Researcher: The site on this Burkholderiales 4-aminobutyrate aminotransferase mixes greasy side chains and exposed backbone with scattered charges. How does a minibinder cover the grease while satisfying the polar groups?

The target is: MAVLTVLDIIKDEGLLARATAIGERMRERLRGLAKQHHVIADVRGLGAMTGLELSTEGDLHRPATDLAAALKTEAAKRGLIILTCGNYNNIIRMMPPLTIEDAVLDEGLEIIEQSLVAAMQAQH

The starting binder is: RKPLYIPFYIDENDEDYKEKMEEAKKLIKDFLKKNGIDEDDDTIESIILGGKGQEEYEKINKKLLN

This is the structural model for those sequences.
Amino acid sequence: MAVLTVLDIIKDEGLLARATAIGERMRERLRGLAKQHHVIADVRGLGAMTGLELSTEGDLHRPATDLAAALKTEAAKRGLIILTCGNYNNIIRMMPPLTIEDAVLDEGLEIIEQSLVAAMQAQH
Amino acid sequence: RKPLYIPFYIDENDEDYKEKMEEAKKLIKDFLKKNGIDEDDDTIESIILGGKGQEEYEKINKKLLN
């Protein structure tokens, strides 16, 4: 029989709140990018986990598999290692550590923007 | 100066786990080599999986930030 203490409950609630804050910060920034770059078809997630789905002109029926691969390459040049997922390898799934500082998270999001712009240029 | 950012998760039960692990190792190794850091595949894999590799990950980022 597991017994939870008041201290365990408080710690769990703090970690959940931090995960929510990280995810909301990420998704707010990425949704702002989506207004500027229609290749971002969807920004979704739960807690700190955030998904970035790339497609042609925001059309979910036209997945941008090649653009996602280019984004992965450009991000890696800048020290941000990301992988693709989904049936068409057009989704970037991210889950930063809960201990990440806001400034480091913001820098990672800036790298994502720089990498997306570079990836789009590499496509033509 | 920029540290190494690894904001992903590789599910050990995915059919493409081996392919994703090899891809992640290559990307990390290439980035580290460009920055003068030569780490073996076993160390890089432990960094990707977390836990045992956390200390090595922190050491690498201290080197990258200096």

Modeller: It begins by laying its N-terminal loop along the target's G79 to L83 and M95, with its first helix alongside. Every structure and effect on binding here is predicted by computation, not measured.

Researcher: Does I6T+F31K bring about stronger binding than the starting design?

Modeller: No, predicted binding weakens drastically, and no reliable pose emerges. The binder's loop residue I6 only grazed target I81, while F31, in the first helix, rested on target G79. Both substitutions trade a hydrophobic side chain for a polar one, and either could be responsible.

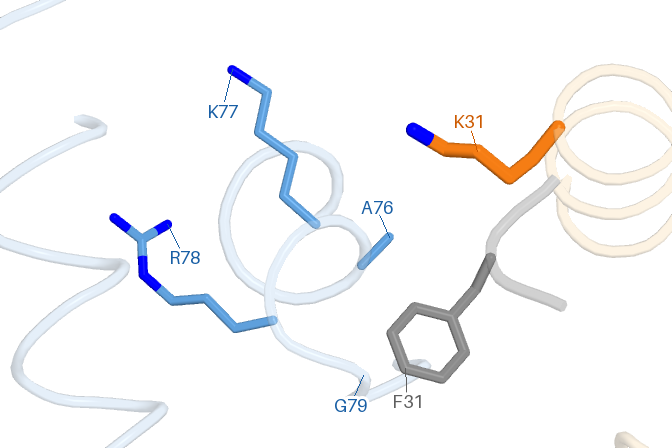
F31K, overlaid on the earlier pose, near target A76 to G79, with the old side chain gray, the new one orange and the target blue. Each close-up shows one of several predicted models, with close polar atoms joined by dashes; the text goes by what most predictions agree on, which may be fewer bonds.

Researcher: I need a binder at least as good as the start. Does Y9A clear that bar?

Modeller: No, it is predicted to fall short. The loop tyrosine lay against target M95, and alanine keeps no lasting contact. The binder's F8 and K20 pick up target I82 and L83, apparently without making up the loss.

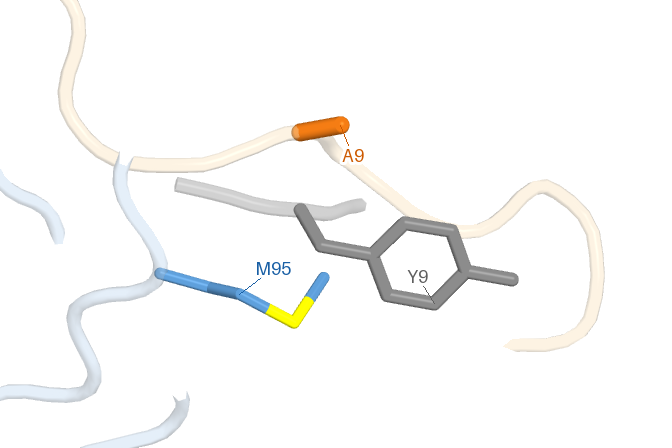
Y9A beside target M95.

Researcher: Could you help me understand how Y5H affects recognition of the target?

Modeller: Predicted recognition improves, making this the current lead. Histidine keeps this loop position's backbone hydrogen bonds to target G79 and I81 and its packing on L80, V104 and E107. It gives up tyrosine's contact with I111 and hydrogen bond to E107, so the contacts do not explain the gain.

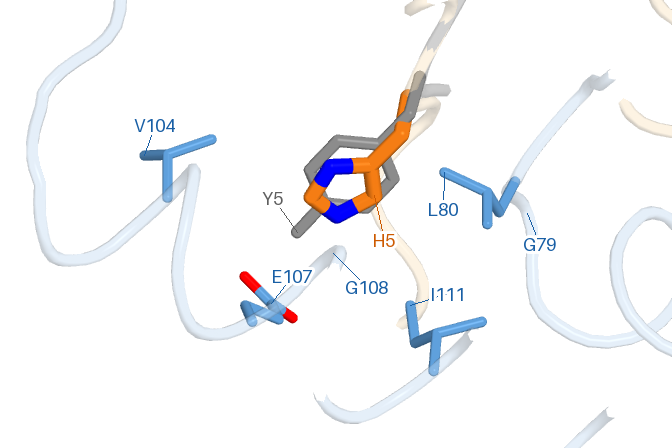
Y5H among target G79, L80, V104, E107 and I111.

Researcher: Explain briefly how P7F+G51D changes binding.

Modeller: It boosts predicted binding, and both substitutions join the current lead. Proline touched target L80 and M94 and hydrogen-bonded to the M95 backbone. Phenylalanine keeps all that and reaches into a pocket lined by P96, I100, L105 and G108. Unlike proline it has a backbone NH, and both it and the binder's F8 now bond to the target's I81 backbone. Binder position 51 makes no steady contact either way, so F7 is the likelier cause, though this step cannot separate them.

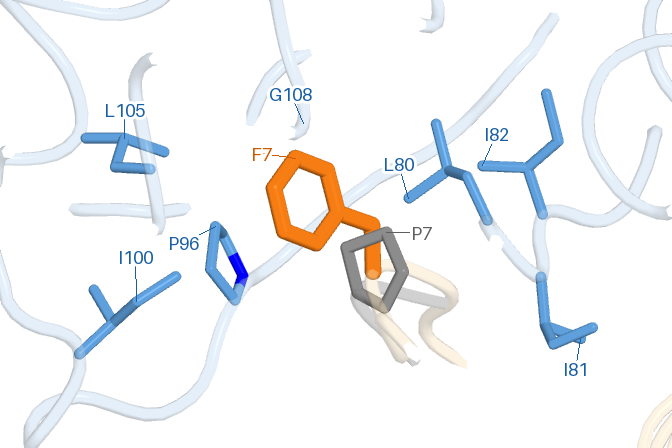
P7F among target L80, I81, P96, I100, L105 and G108.

Researcher: On this background, does Y9A strengthen binding?

Modeller: No, predicted binding roughly matches the current lead, which stays. Tyrosine here spans target M49, R93 and M95, while alanine touches only M95. Perhaps the loop depends less on this side chain now that F7 is present.

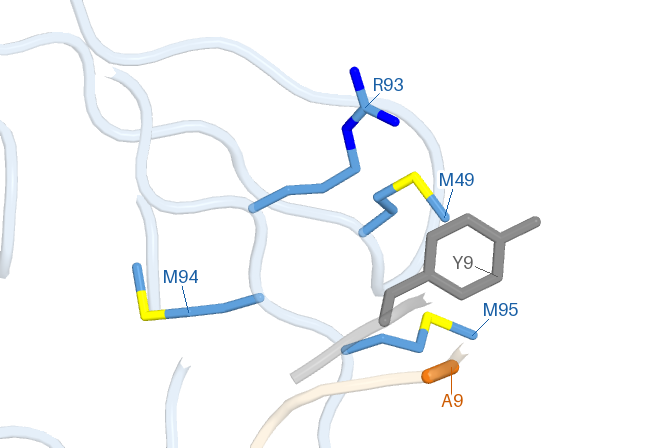
Y9A near target M49, R93, M94 and M95.

Researcher: Is F7W at least as good as the current lead?

Modeller: No, it falls short in the prediction. Tryptophan keeps phenylalanine's contacts and adds target M26 and L109. More contact need not mean a better fit, and the larger ring may crowd the pocket.

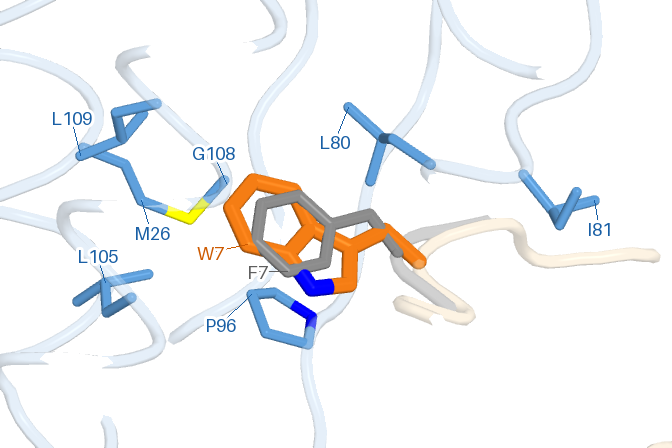
F7W among target M26, L80, P96, L105 and L109.

Researcher: What does I6E+A24V do to recognition?

Modeller: Recognition is predicted to suffer. Glutamate, like isoleucine, only brushes target I81, P96 and P97, now with M95 too. In the first helix, valine adds target I81 to alanine's contact with L83, while the binder's L27 loses target K72. A charge beside nonpolar residues or a nudged helix could each be the cost.

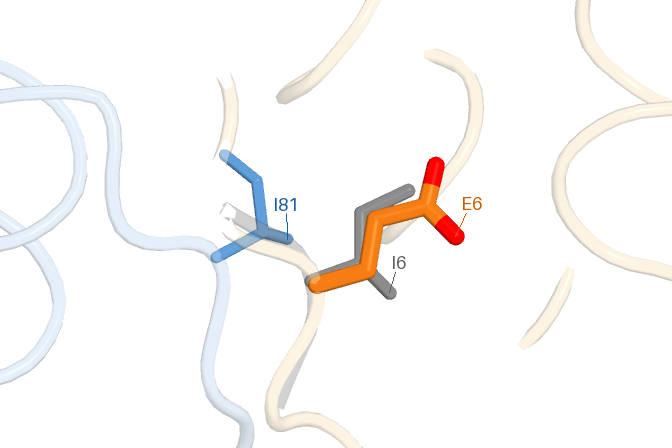
I6E beside target I81.

Researcher: How does I6Y change binding?

Modeller: It erodes predicted binding. Tyrosine settles on target P97, which isoleucine only skimmed, but the binder's F7 swaps target I100 for I112, and F8 loses its backbone bond to I81. The ring may be pulling the loop out of place.

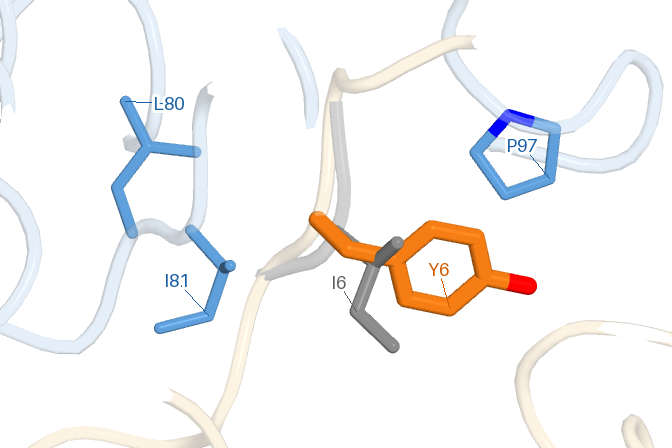
I6Y near target L80, I81 and P97.

Researcher: Does P3K+I6V give stronger binding than the current lead?

Modeller: No, modelled binding weakens. Lysine forms a salt bridge with target E107, which proline hardly reached, and valine stays as marginal as isoleucine. An exposed salt bridge often earns little, and losing proline may loosen the loop, but neither substitution is isolated.

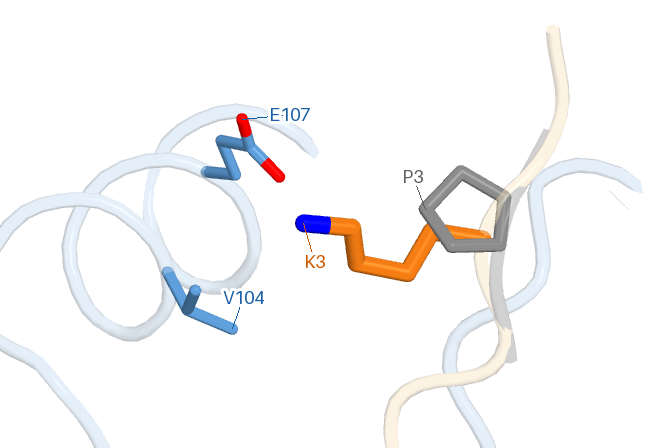
P3K near target V104 and E107.

Researcher: I want to at least match the current lead. Does F7T manage that?

Modeller: No, it is predicted to fall far short. Threonine keeps target L80, M94 and the M95 backbone bond, but no longer reaches P96, I100, L105 or G108. Binder residues 7 and 8 also lose their backbone bonds to target I81. Taken with F7W, this suggests a pocket that suits a phenyl ring.

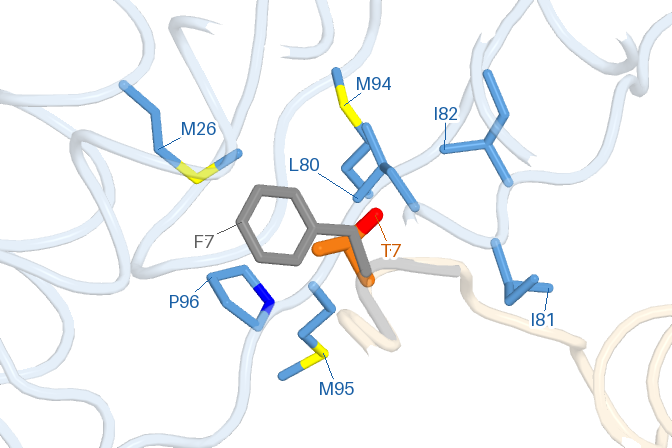
F7T among target M26, L80, I81, M94, M95 and P96.

Researcher: How does F8A affect recognition?

Modeller: Predicted recognition improves, and this becomes the current lead. Alanine preserves the backbone bond to target I81 and the packing on I81, I82 and L83, and the binder's K20 now meets L83. The ring seems unnecessary, and removing it may let loop and helix sit closer to the target.

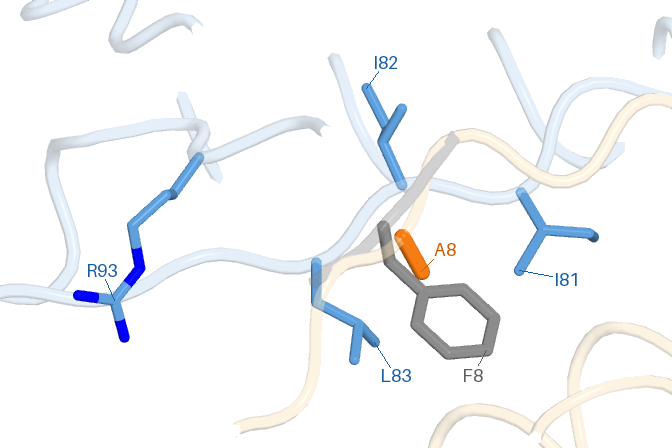
F8A beside target I81, I82, L83 and R93.

Researcher: Tell me briefly what L4T+Y9I does to binding.

Modeller: It erodes predicted binding severely, leaving no dependable pose. The binder's L4 lay on target I81, and Y9 on M49, R93 and M95. Since alanine was tolerated at position 9 once F7 was present, I suspect the loss of leucine, though branched isoleucine could also be at fault.

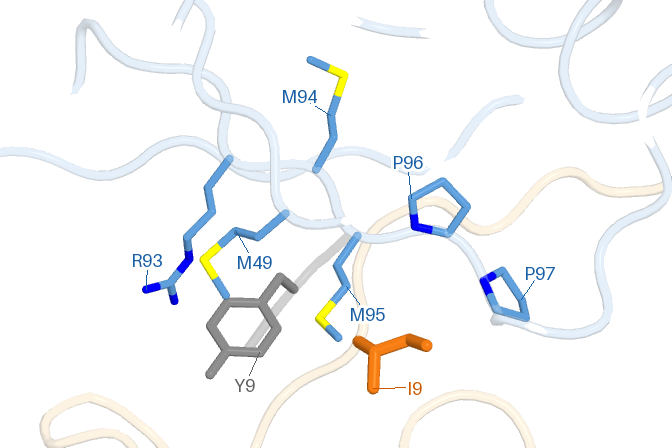
Y9I near target M49, R93, M94 and M95.

Researcher: Does P3S+Y9R bring about stronger binding?

Modeller: No, computed binding weakens. Serine, like proline, stays at the fringe near target G79. Arginine abandons tyrosine's contacts with target M49 and R93, lying on M95 and P97 and bonding to the M95 backbone. The binder's A8 switches its backbone bond from target I81 to M95. Repulsion from R93 might drive this rearrangement, but the serine may contribute.

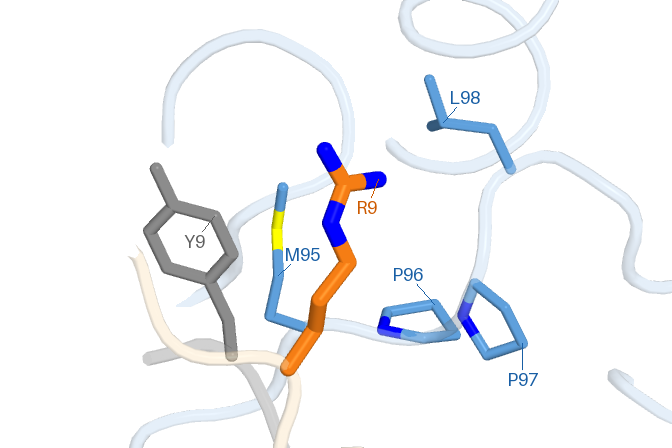
Y9R near target M95 to L98, with the old binder overlaid on the new pose.

Researcher: With A8 in place, does Y9A at least equal the current lead?

Modeller: Yes, it about matches it in the prediction, and the lead keeps tyrosine. Alanine touches target R93 and M94 instead of M49, R93 and M95. Again the ring looks dispensable in a binder carrying F7.

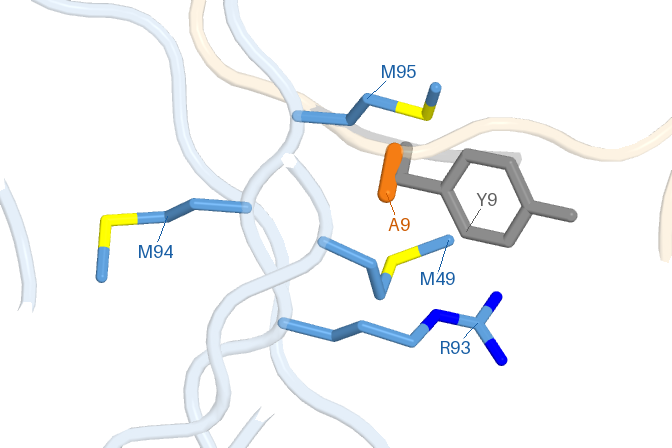
Y9A beside target M49, R93, M94 and M95.

Researcher: Help me understand the effect of K18D on recognition.

Modeller: Predicted recognition looks essentially the same, so the current lead stands. Neither side chain at this first-helix position makes steady contact with the target, which probably explains why reversing the charge matters so little.

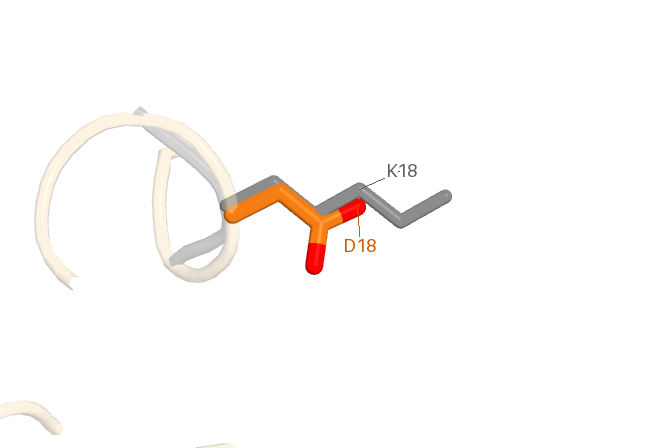
K18D, with no target residue close enough to draw.

Researcher: Explain how L4S+Y9F changes binding.

Modeller: Predicted binding drops sharply, with no trustworthy pose. Phenylalanine removes only a hydroxyl from the ring that lay on target M49, R93 and M95, whereas serine strips away leucine's cover of target I81. Both variants with a small polar residue at binder position 4 lose the pose, which points to L4, although it was never changed alone.

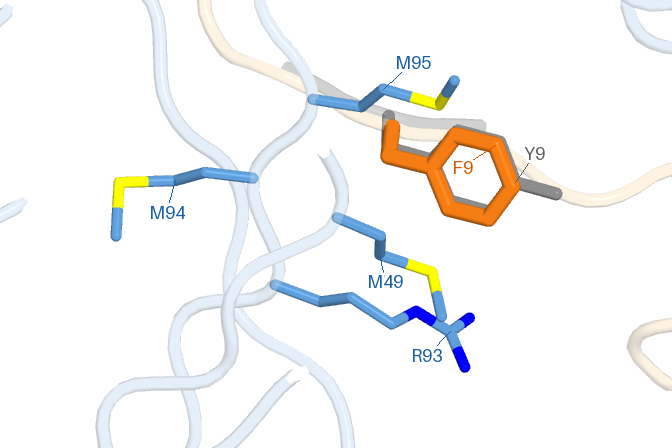
Y9F near target M49, R93, M94 and M95.

Researcher: Does I47V bind more strongly than the current lead?

Modeller: No, predicted binding is about level, and the lead is unchanged. This position in the binder's second helix has no lasting target contact with either residue. The binder's F7 gains target I112, to no evident benefit.

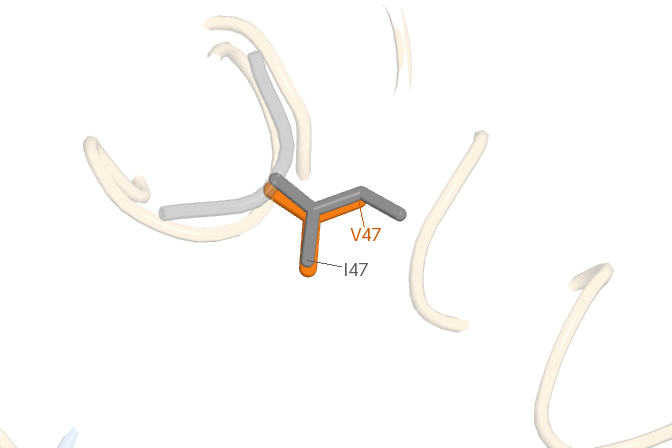
I47V, with no target residue near enough to show.

Researcher: Does E23Q clear the bar set by the current lead?

Modeller: It is predicted to roughly match it, without replacing it. In the first helix, glutamate formed a salt bridge with target K72 and lay against K72 and L83. Glutamine keeps just a hydrogen bond to K72, so the charge appears optional.

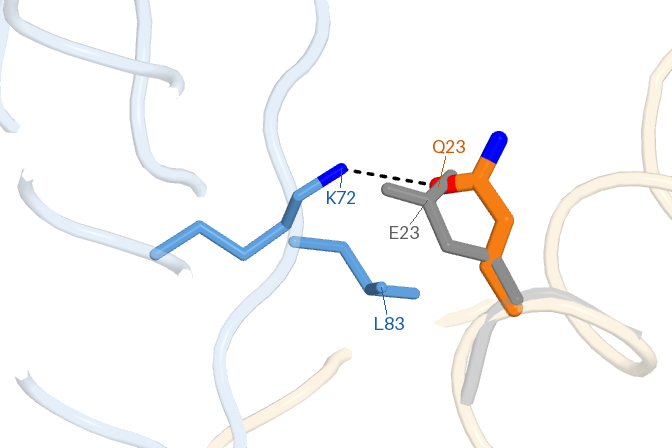
E23Q beside target K72 and L83.

Researcher: What is the effect of K20A+E23D on recognition?

Modeller: Modelled recognition is essentially unchanged, and neither substitution is kept. Alanine loses lysine's hydrogen bond to the target's T84 backbone and most of its contact with L83. Aspartate retains the K72 salt bridge and still touches L83. These polar contacts on the helix seem forgiving.

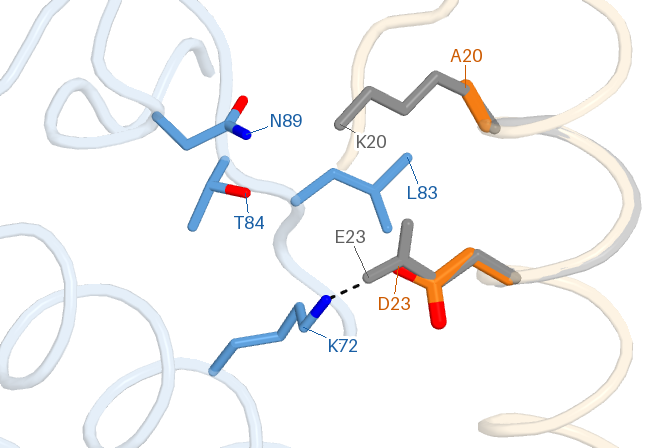
K20A+E23D near target K72, L83, T84 and N89.

Researcher: Which design comes out best overall?

Modeller: The one carrying Y5H+P7F+F8A+G51D, which has a confidently modelled interface and is predicted to bind far better than the start.

Its sequence is: RKPLHIFAYIDENDEDYKEKMEEAKKLIKDFLKKNGIDEDDDTIESIILGDKGQEEYEKINKKLLN

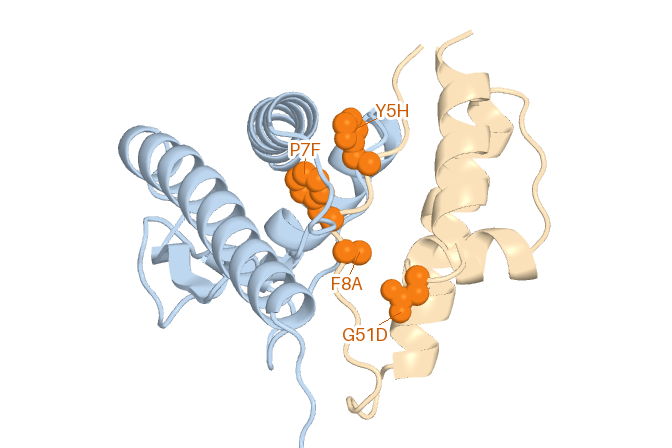
The final complex, with the target pale blue, the binder pale orange and the side chains that differ from the start as orange spheres.

Researcher: So what does this target want from a binder?

Modeller: The predictions favor a loop whose backbone, at positions 5, 7 and 8, hydrogen-bonds to target G79, I81 and M95. At binder position 7 they favor phenylalanine, filling the pocket formed by target M26, L80, M94, P96, I100, L105 and G108. Tryptophan does worse there, and threonine far worse. On either side, smaller residues are preferred: histidine over tyrosine at 5, and alanine over phenylalanine at 8.

They also favor keeping L4 on target I81, F31 on target G79, and P3 and I6 in the loop, though only I6 was changed alone. Binder position 9 accepts tyrosine or alanine in designs with F7. The first helix covers target I81 and L83 through A24, L27 and I28, and has latitude at 18, 20 and 23. Avoid tyrosine at 6, be wary of polar replacements at 4 and 31 or arginine at 9, and do not count on an extra contact or salt bridge to improve predicted binding.